The target was the small ribosomal subunit protein bS6 of Caldisericum exile. The site lay on its β-strands and neighbouring loops, a surface mixing hydrophobic, aromatic and charged side chains.

Target sequence: MNYYEVLYIVSANLSDEERAALVSKFHEFVERNGGSLRSETEWGLKTLAYPILKQDRGYYFLAYINLPASAVKDLYYFFRVTDGFLRAMVVKKEEKKVESTPKETEVKEEPTEQSEEVQENV

Starting binder, a helical miniprotein of 69 residues: SDEDEELYLEIIKAFAEAGAEDEAVEFFVNSAKQPEDEEEKERAVKAYVKAMSEFFSKETVEKFIKEVQ

Co-folded model of the target and the binder:
Amino acid sequence: MNYYEVLYIVSANLSDEERAALVSKFHEFVERNGGSLRSETEWGLKTLAYPILKQDRGYYFLAYINLPASAVKDLYYFFRVTDGFLRAMVVKKEEKKVESTPKETEVKEEPTEQSEEVQENV
Amino acid sequence: SDEDEELYLEIIKAFAEAGAEDEAVEFFVNSAKQPEDEEEKERAVKAYVKAMSEFFSKETVEKFIKEVQ
Repeated sequence: MNYYEVLYIVSANLSDEERAALVSKFHEFVERNGGSLRSETEWGLKTLAYPILKQDRGYYFLAYINLPASAVKDLYYFFRVTDGFLRAMVVKKEEKKVESTPKETEVKEEPTEQSEEVQENV
Repeated sequence: SDEDEELYLEIIKAFAEAGAEDEAVEFFVNSAKQPEDEEEKERAVKAYVKAMSEFFSKETVEKFIKEVQ
């Protein structure tokens, strides 16, 4: 079980209802694949740096999720095949405590959490 | 690919508009470290630097370069 930051962009051409439905589909996908939503922030409508599918604008979301590493490729596939998602980027995020219930390996890359910015240990 | 570069620019621009340059550095440092292949990592770093240079200060770009090493 890993911690991920997910930034995804939804078509600006969708209605509010259609956009909410896509966001719900993403959350349901995460739950169905053994993950959970921690939080999500809507950054809103923004001008794209480059047009995607001839669109100048996109609706931006930043989500924080728990998801098994084995499901990350399926998540990228979900974003690719589901109409209305323009782009997505999934980045593994480190946390001082790894939320793995069965104590696995990828545990404890401790050095990554020693930054002054994150003063949660010693 | 050209599509990947467009994506990085989209995301970096979004971080810049949110006033979150430090968060962007962390995001892309983490992303650049995920490939196991050193050549893939180097290509990612180069692409991220190129994209960051469009929207972030030179100081922030240099911070990213130092932290991804």

Every complex described here was a computed structure, and every effect on binding was estimated from the modelled interface rather than measured. Each design was made from, and compared with, the best sequence so far, called the parent sequence.

## Design 1: p.Leu9Ala and p.Glu10Asp

Two side chains in the binder's first helix were shortened. Their earlier contacts were unknown, since the starting binder could not be placed reliably on the target. The predicted result was a large gain in binding, and both mutations were carried forward.

Ala9 rested against target Tyr50. Asp10 packed on target Leu48, hydrogen-bonded to the backbone of Ala49 and Tyr50, made a backbone hydrogen bond with Tyr60, and formed a salt bridge with Arg87. The shorter side chains probably let the helix approach the loop closely, although their contributions could not be separated.

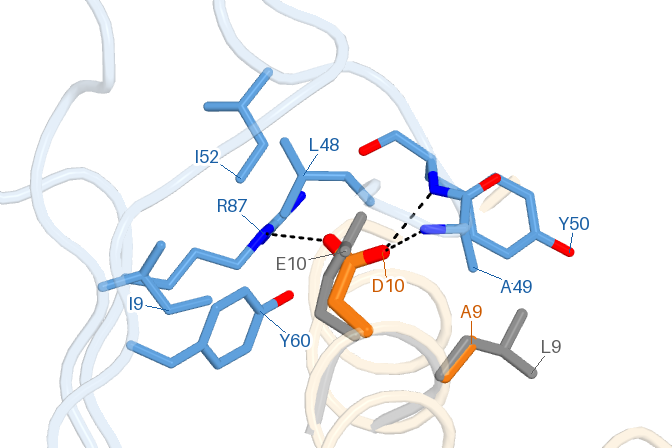
Mutations p.Leu9Ala and p.Glu10Asp near target Leu48, Ala49, Tyr50, Tyr60 and Arg87, with old side chains in gray, new ones in orange and target residues in blue. These views use one predicted model apiece and draw its polar contacts as dashes; the discussion ignores those that don't recur across predictions.

## Design 2: p.Asp10Arg and p.Ala14Ile

In helix 1, Asp10 had engaged the target's loop and Arg87, while Ala14 had lain against target Trp43 and Tyr60. Predicted affinity fell sharply relative to the parent sequence, and no dependable binding geometry remained. Arginine reversed a charge beside target Arg87, and branched isoleucine may have crowded the aromatic rings. Either could have been responsible.

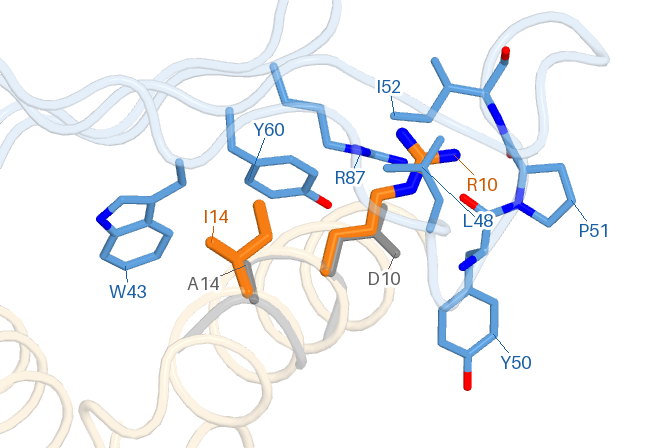
Mutations p.Asp10Arg and p.Ala14Ile with target Trp43, Leu48, Tyr50, Tyr60 and Arg87.

## Design 3: p.Glu17Tyr and p.Ala18Ser

Further along helix 1, Glu17 had touched target Lys46 and Ala18 had touched target Trp43. Modelled binding worsened greatly, and the binder's position became uncertain. The pair removed a negative charge near a lysine and put a hydroxyl beside an indole ring. Both were plausible costs, but neither was tested alone.

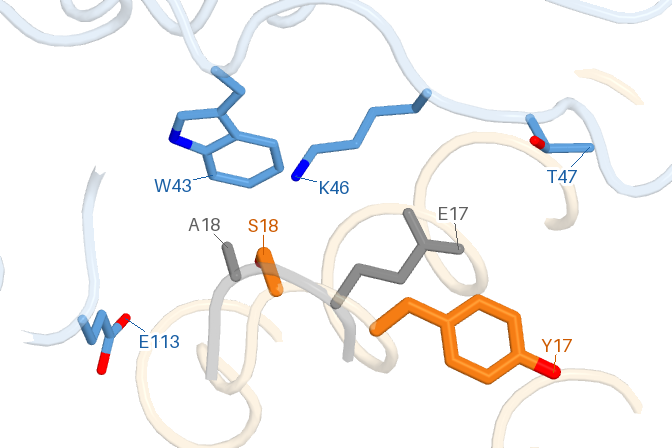
Mutations p.Glu17Tyr and p.Ala18Ser with target Trp43, Lys46 and Thr47.

## Design 4: p.Ala24Leu

Ala24, in the binder's second helix, had made no consistent contact with the target. The leucine variant was predicted to underperform the parent sequence by a wide margin, and it lacked a credible docked position. Interface contacts did not explain this. The larger side chain may have disturbed packing between the binder's own helices.

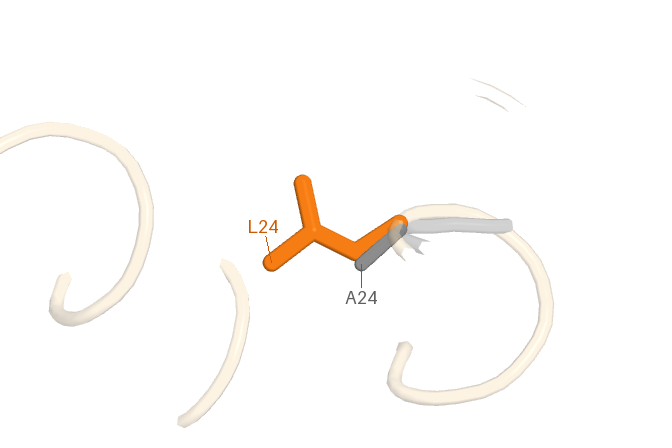
Mutation p.Ala24Leu, with no target residue near enough to be drawn.

## Design 5: p.Glu6Ala

Glu6, near the start of helix 1, had packed against target Tyr50 and formed a salt bridge with target Arg87. The computed result was a loss of binding relative to the parent sequence. Ala6 still touched the tyrosine but could not pair with the arginine, suggesting that the carboxylate had been useful in this arrangement.

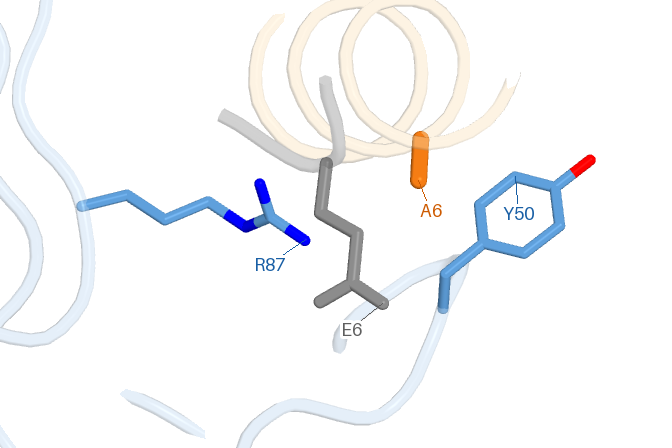
Mutation p.Glu6Ala with target Tyr50 and Arg87.

## Design 6: p.Phe28Leu

Phe28 of helix 2 had rested on target Met89. With leucine in its place, expected affinity decreased steeply. Leu28 made no sustained contact with the target. Methionine packs well against aromatic rings, and the smaller aliphatic side chain apparently kept the hydrophobic character without the necessary reach or shape.

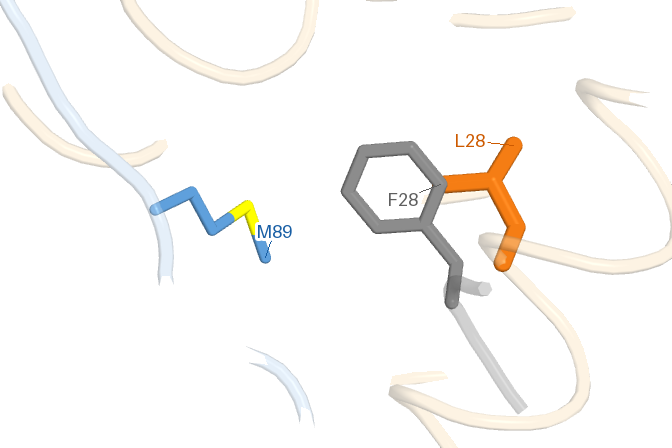
Mutation p.Phe28Leu with target Met89.

## Design 7: p.Phe27Leu

The neighbouring Phe27 had spanned target Glu5, Met89 and Val91. Predicted binding worsened with this mutation. Leu27 retained Glu5 and Val91 but lost Met89, and binder Lys13 lost its hydrogen bond to the backbone of target Thr47. Leucine seemed to fill only part of the ring's space, with effects extending to helix 1.

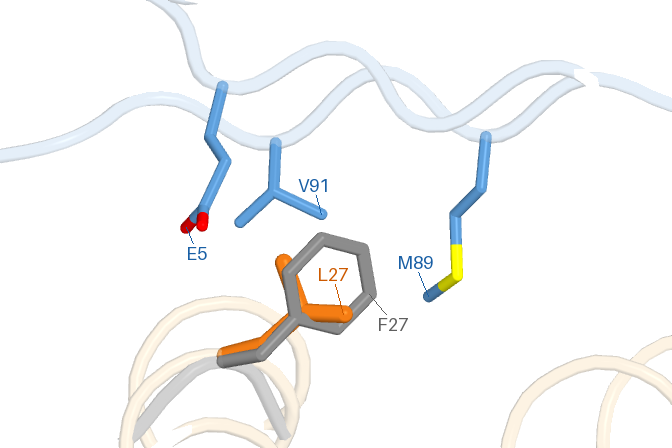
Mutation p.Phe27Leu with target Glu5, Met89 and Val91.

## Design 8: p.Phe27Ser

The same ring, lying across target Glu5, Met89 and Val91, was next replaced by serine. This binder fell far short of the parent sequence in the predictions and had no well-defined placement. Together with the milder loss for leucine, this suggested that position 27 depended on a broad nonpolar surface.

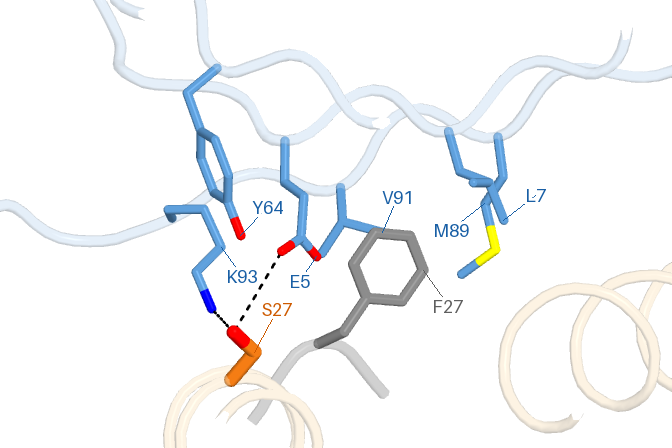
Mutation p.Phe27Ser with target Glu5, Leu7, Met89 and Val91.

## Design 9: p.Asp10Lys

Asp10, which had bonded to the backbone of target Ala49 and Tyr50 and paired with Arg87, was this time changed alone. The modelled result was a large loss of binding, with no trustworthy complex. Like arginine, lysine is long and positive and cannot accept hydrogen bonds from backbone amides. This pointed to a need for a compact acceptor against the loop.

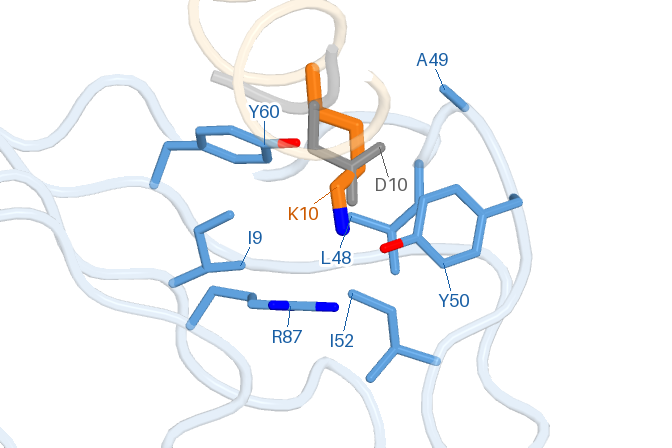
Mutation p.Asp10Lys with target Leu48, Ala49, Tyr50, Tyr60 and Arg87.

## Design 10: p.Leu7Phe

Leu7 of the binder's first helix had packed only against target Arg87. With phenylalanine there, predicted affinity increased greatly, and the variant became the parent sequence.

Phe7 covered target Ile9, Arg87, Ala88 and Met89, and the binder shifted on the site. Binder Glu6 and Asp10 lost their salt bridges to target Arg87, which paired with binder Asp4 instead. Binder Asp10 gained packing on target Tyr50, and binder Ala14 on target Lys46. The ring probably filled a largely nonpolar patch that leucine had left uncovered.

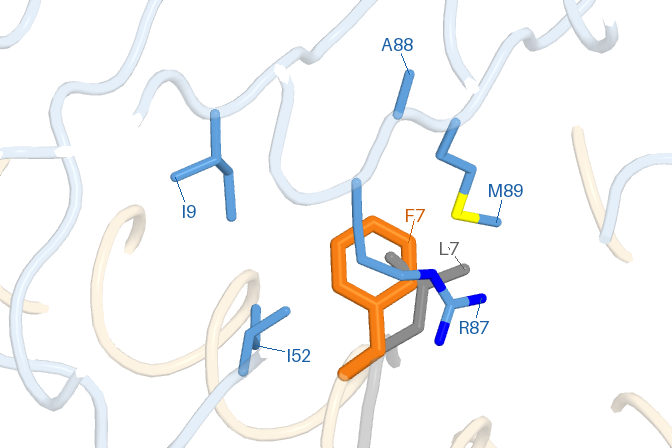
Mutation p.Leu7Phe with target Ile9, Arg87, Ala88 and Met89.

## Design 11: p.Phe28Val

Phe28, still in contact with target Met89, was exchanged for valine. Computed binding worsened markedly against the new parent sequence.

Like leucine, Val28 failed to stay on the target. Binder Asp10 and Asn30 gained packing on target Ala49 and Val91, respectively, and binder Gln34 traded contact with target Lys92 for a hydrogen bond to the Val90 backbone. Binder Glu54 lost its hold on target Tyr50. The new contacts apparently could not make up for the missing ring.

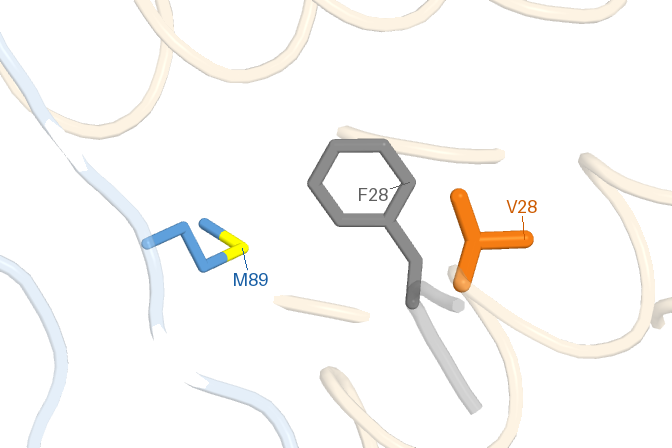
Mutation p.Phe28Val with target Met89.

## Design 12: p.Ala18Lys

Ala18 of helix 1 had presented its methyl group to target Trp43. The lysine variant was predicted to outbind the parent sequence and took its place. Lys18 touched the same tryptophan, so no new partner explained the gain. Its long chain may have covered more of the indole, or its charge may have made a cation–π interaction.

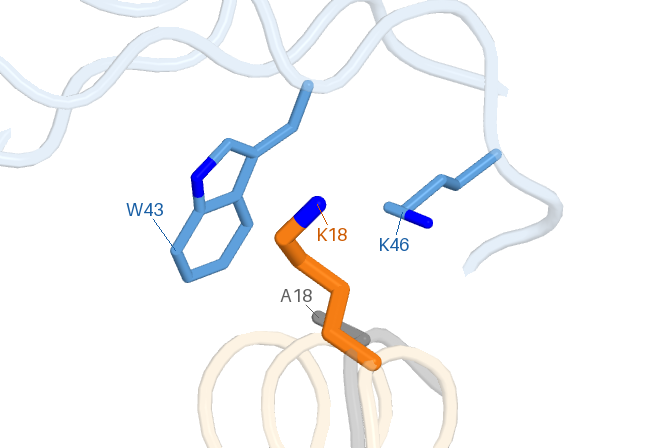
Mutation p.Ala18Lys with target Trp43 and Lys46.

## Design 13: p.Ala14Tyr

Ala14 had sat among target Trp43, Lys46 and Tyr60. The predicted result of placing tyrosine there was a large loss of binding. Tyr14 packed on both aromatic residues and hydrogen-bonded to Trp43, but no longer touched Lys46. Binder Asp10 gained contact with target Ala49. Despite these additions, the ring was probably too bulky for the helix to seat as before.

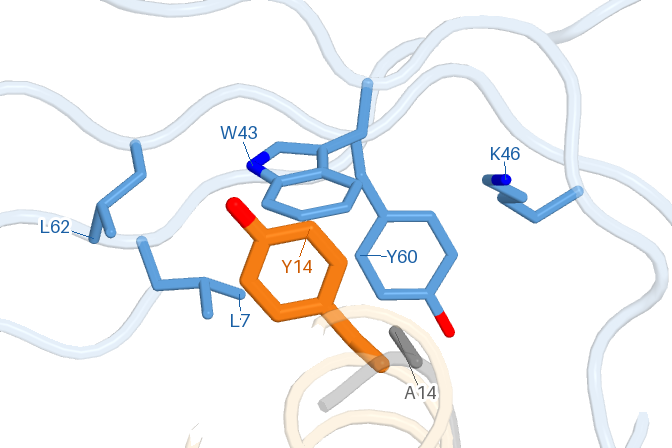
Mutation p.Ala14Tyr with target Trp43, Lys46 and Tyr60.

## Design 14: p.Phe15Val

Phe15, also in helix 1, had packed against target Trp43. With valine there, modelled affinity dropped substantially. Val15 still touched the tryptophan, but binder Glu17 lost a salt bridge with target Lys46, and binder Phe28 and Tyr48 both left target Met89. Such scattered losses suggested that the ring had also helped position the binder's helices.

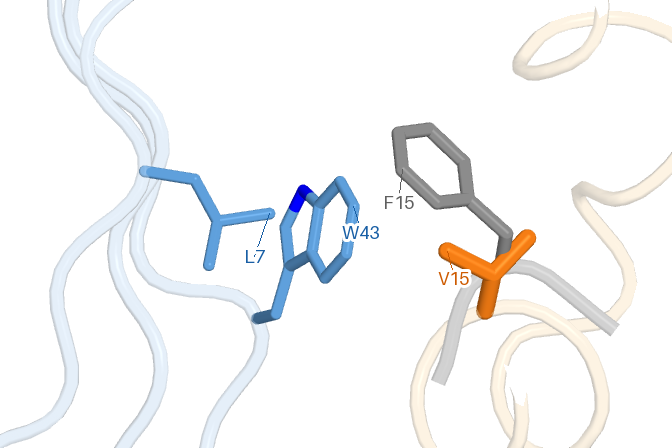
Mutation p.Phe15Val with target Leu7 and Trp43.

## Design 15: p.Ala14Ser and p.Asp22Ile

Ala14 had touched target Trp43, Lys46 and Tyr60, whereas Asp22 in helix 2 had no regular partner on the target. Expected binding worsened with the pair. Ser14 kept the aromatic contacts but lost Lys46, and Ile22 stayed clear of the interface. A hydroxyl may have suited this snug spot less well than a methyl group, though an indirect effect of Ile22 was also possible.

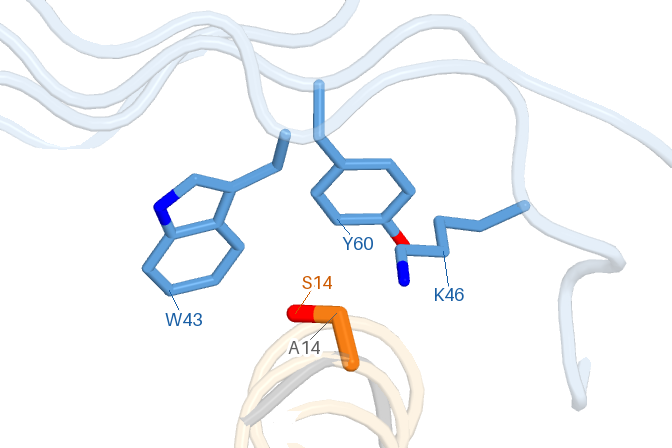
Mutation p.Ala14Ser with target Trp43, Lys46 and Tyr60.

## Design 16: p.Glu17Arg and p.Asp22Met

Glu17 had formed a salt bridge with target Lys46, while Asp22 had made no lasting contact. The double mutant was predicted to bind far less well than the parent sequence. Neither new residue engaged the target consistently. Turning an ion pair into a meeting of like charges was a likely cause, but a share for Met22 could not be excluded.

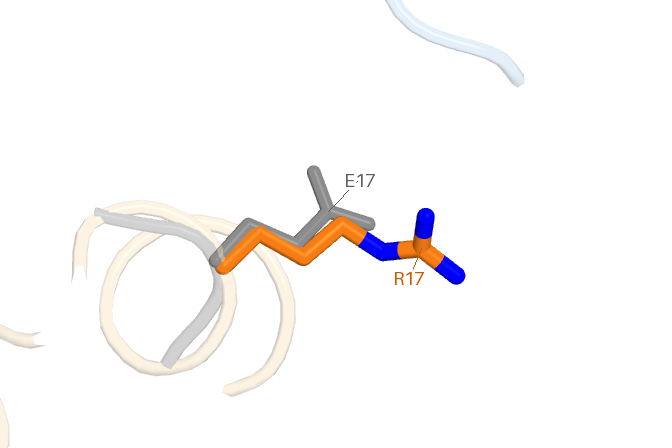
Mutation p.Glu17Arg, with no target residue near enough to be drawn.

## The resulting binder

The best sequence overall was design 12, carrying p.Leu7Phe, p.Leu9Ala, p.Glu10Asp and p.Ala18Lys. Its interface was modelled with confidence, and its predicted binding far exceeded that of the starting binder.

Final sequence: SDEDEEFYADIIKAFAEKGAEDEAVEFFVNSAKQPEDEEEKERAVKAYVKAMSEFFSKETVEKFIKEVQ

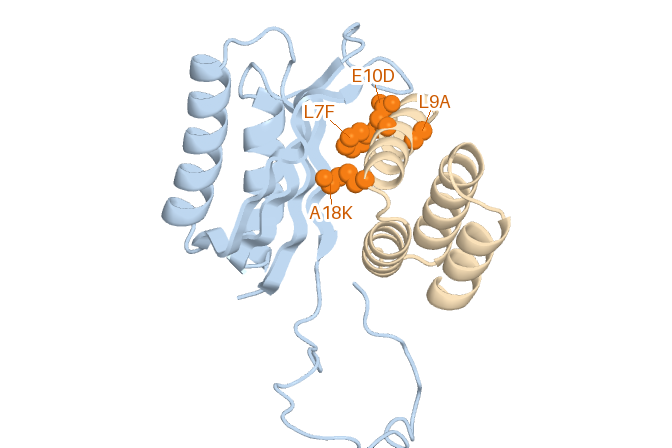
The whole final complex, with the target in pale blue, the binder in pale orange and side chains differing from the start as orange spheres.

## What the target favored in a binder

The predictions favored aromatic cover for the target's strands around Met89, supplied by binder Phe7, Phe27 and Phe28 and joined by the untested Tyr8, Ile11 and Tyr48. At target Trp43, they favored the binder's Phe15 ring and a long lysine at position 18.

Where helix 1 lay closest to the target, the preferred binder residues were compact: Ala9 against Tyr50, Asp10 bonding to the loop backbone, and Ala14 between Trp43 and Tyr60. Acidic binder residues met the target's positive charges, with Asp4 facing Arg87, Glu17 facing Lys46 and Glu26 facing Lys93, although none of these three was mutated alone.

The models argued against shrinking binder positions 15, 27 or 28, putting a positive charge at 10, or adding bulk at 14 or 24, even though the last lay off the interface. Evidence against serine at 14 or arginine at 17 was less direct, since each came with a second mutation.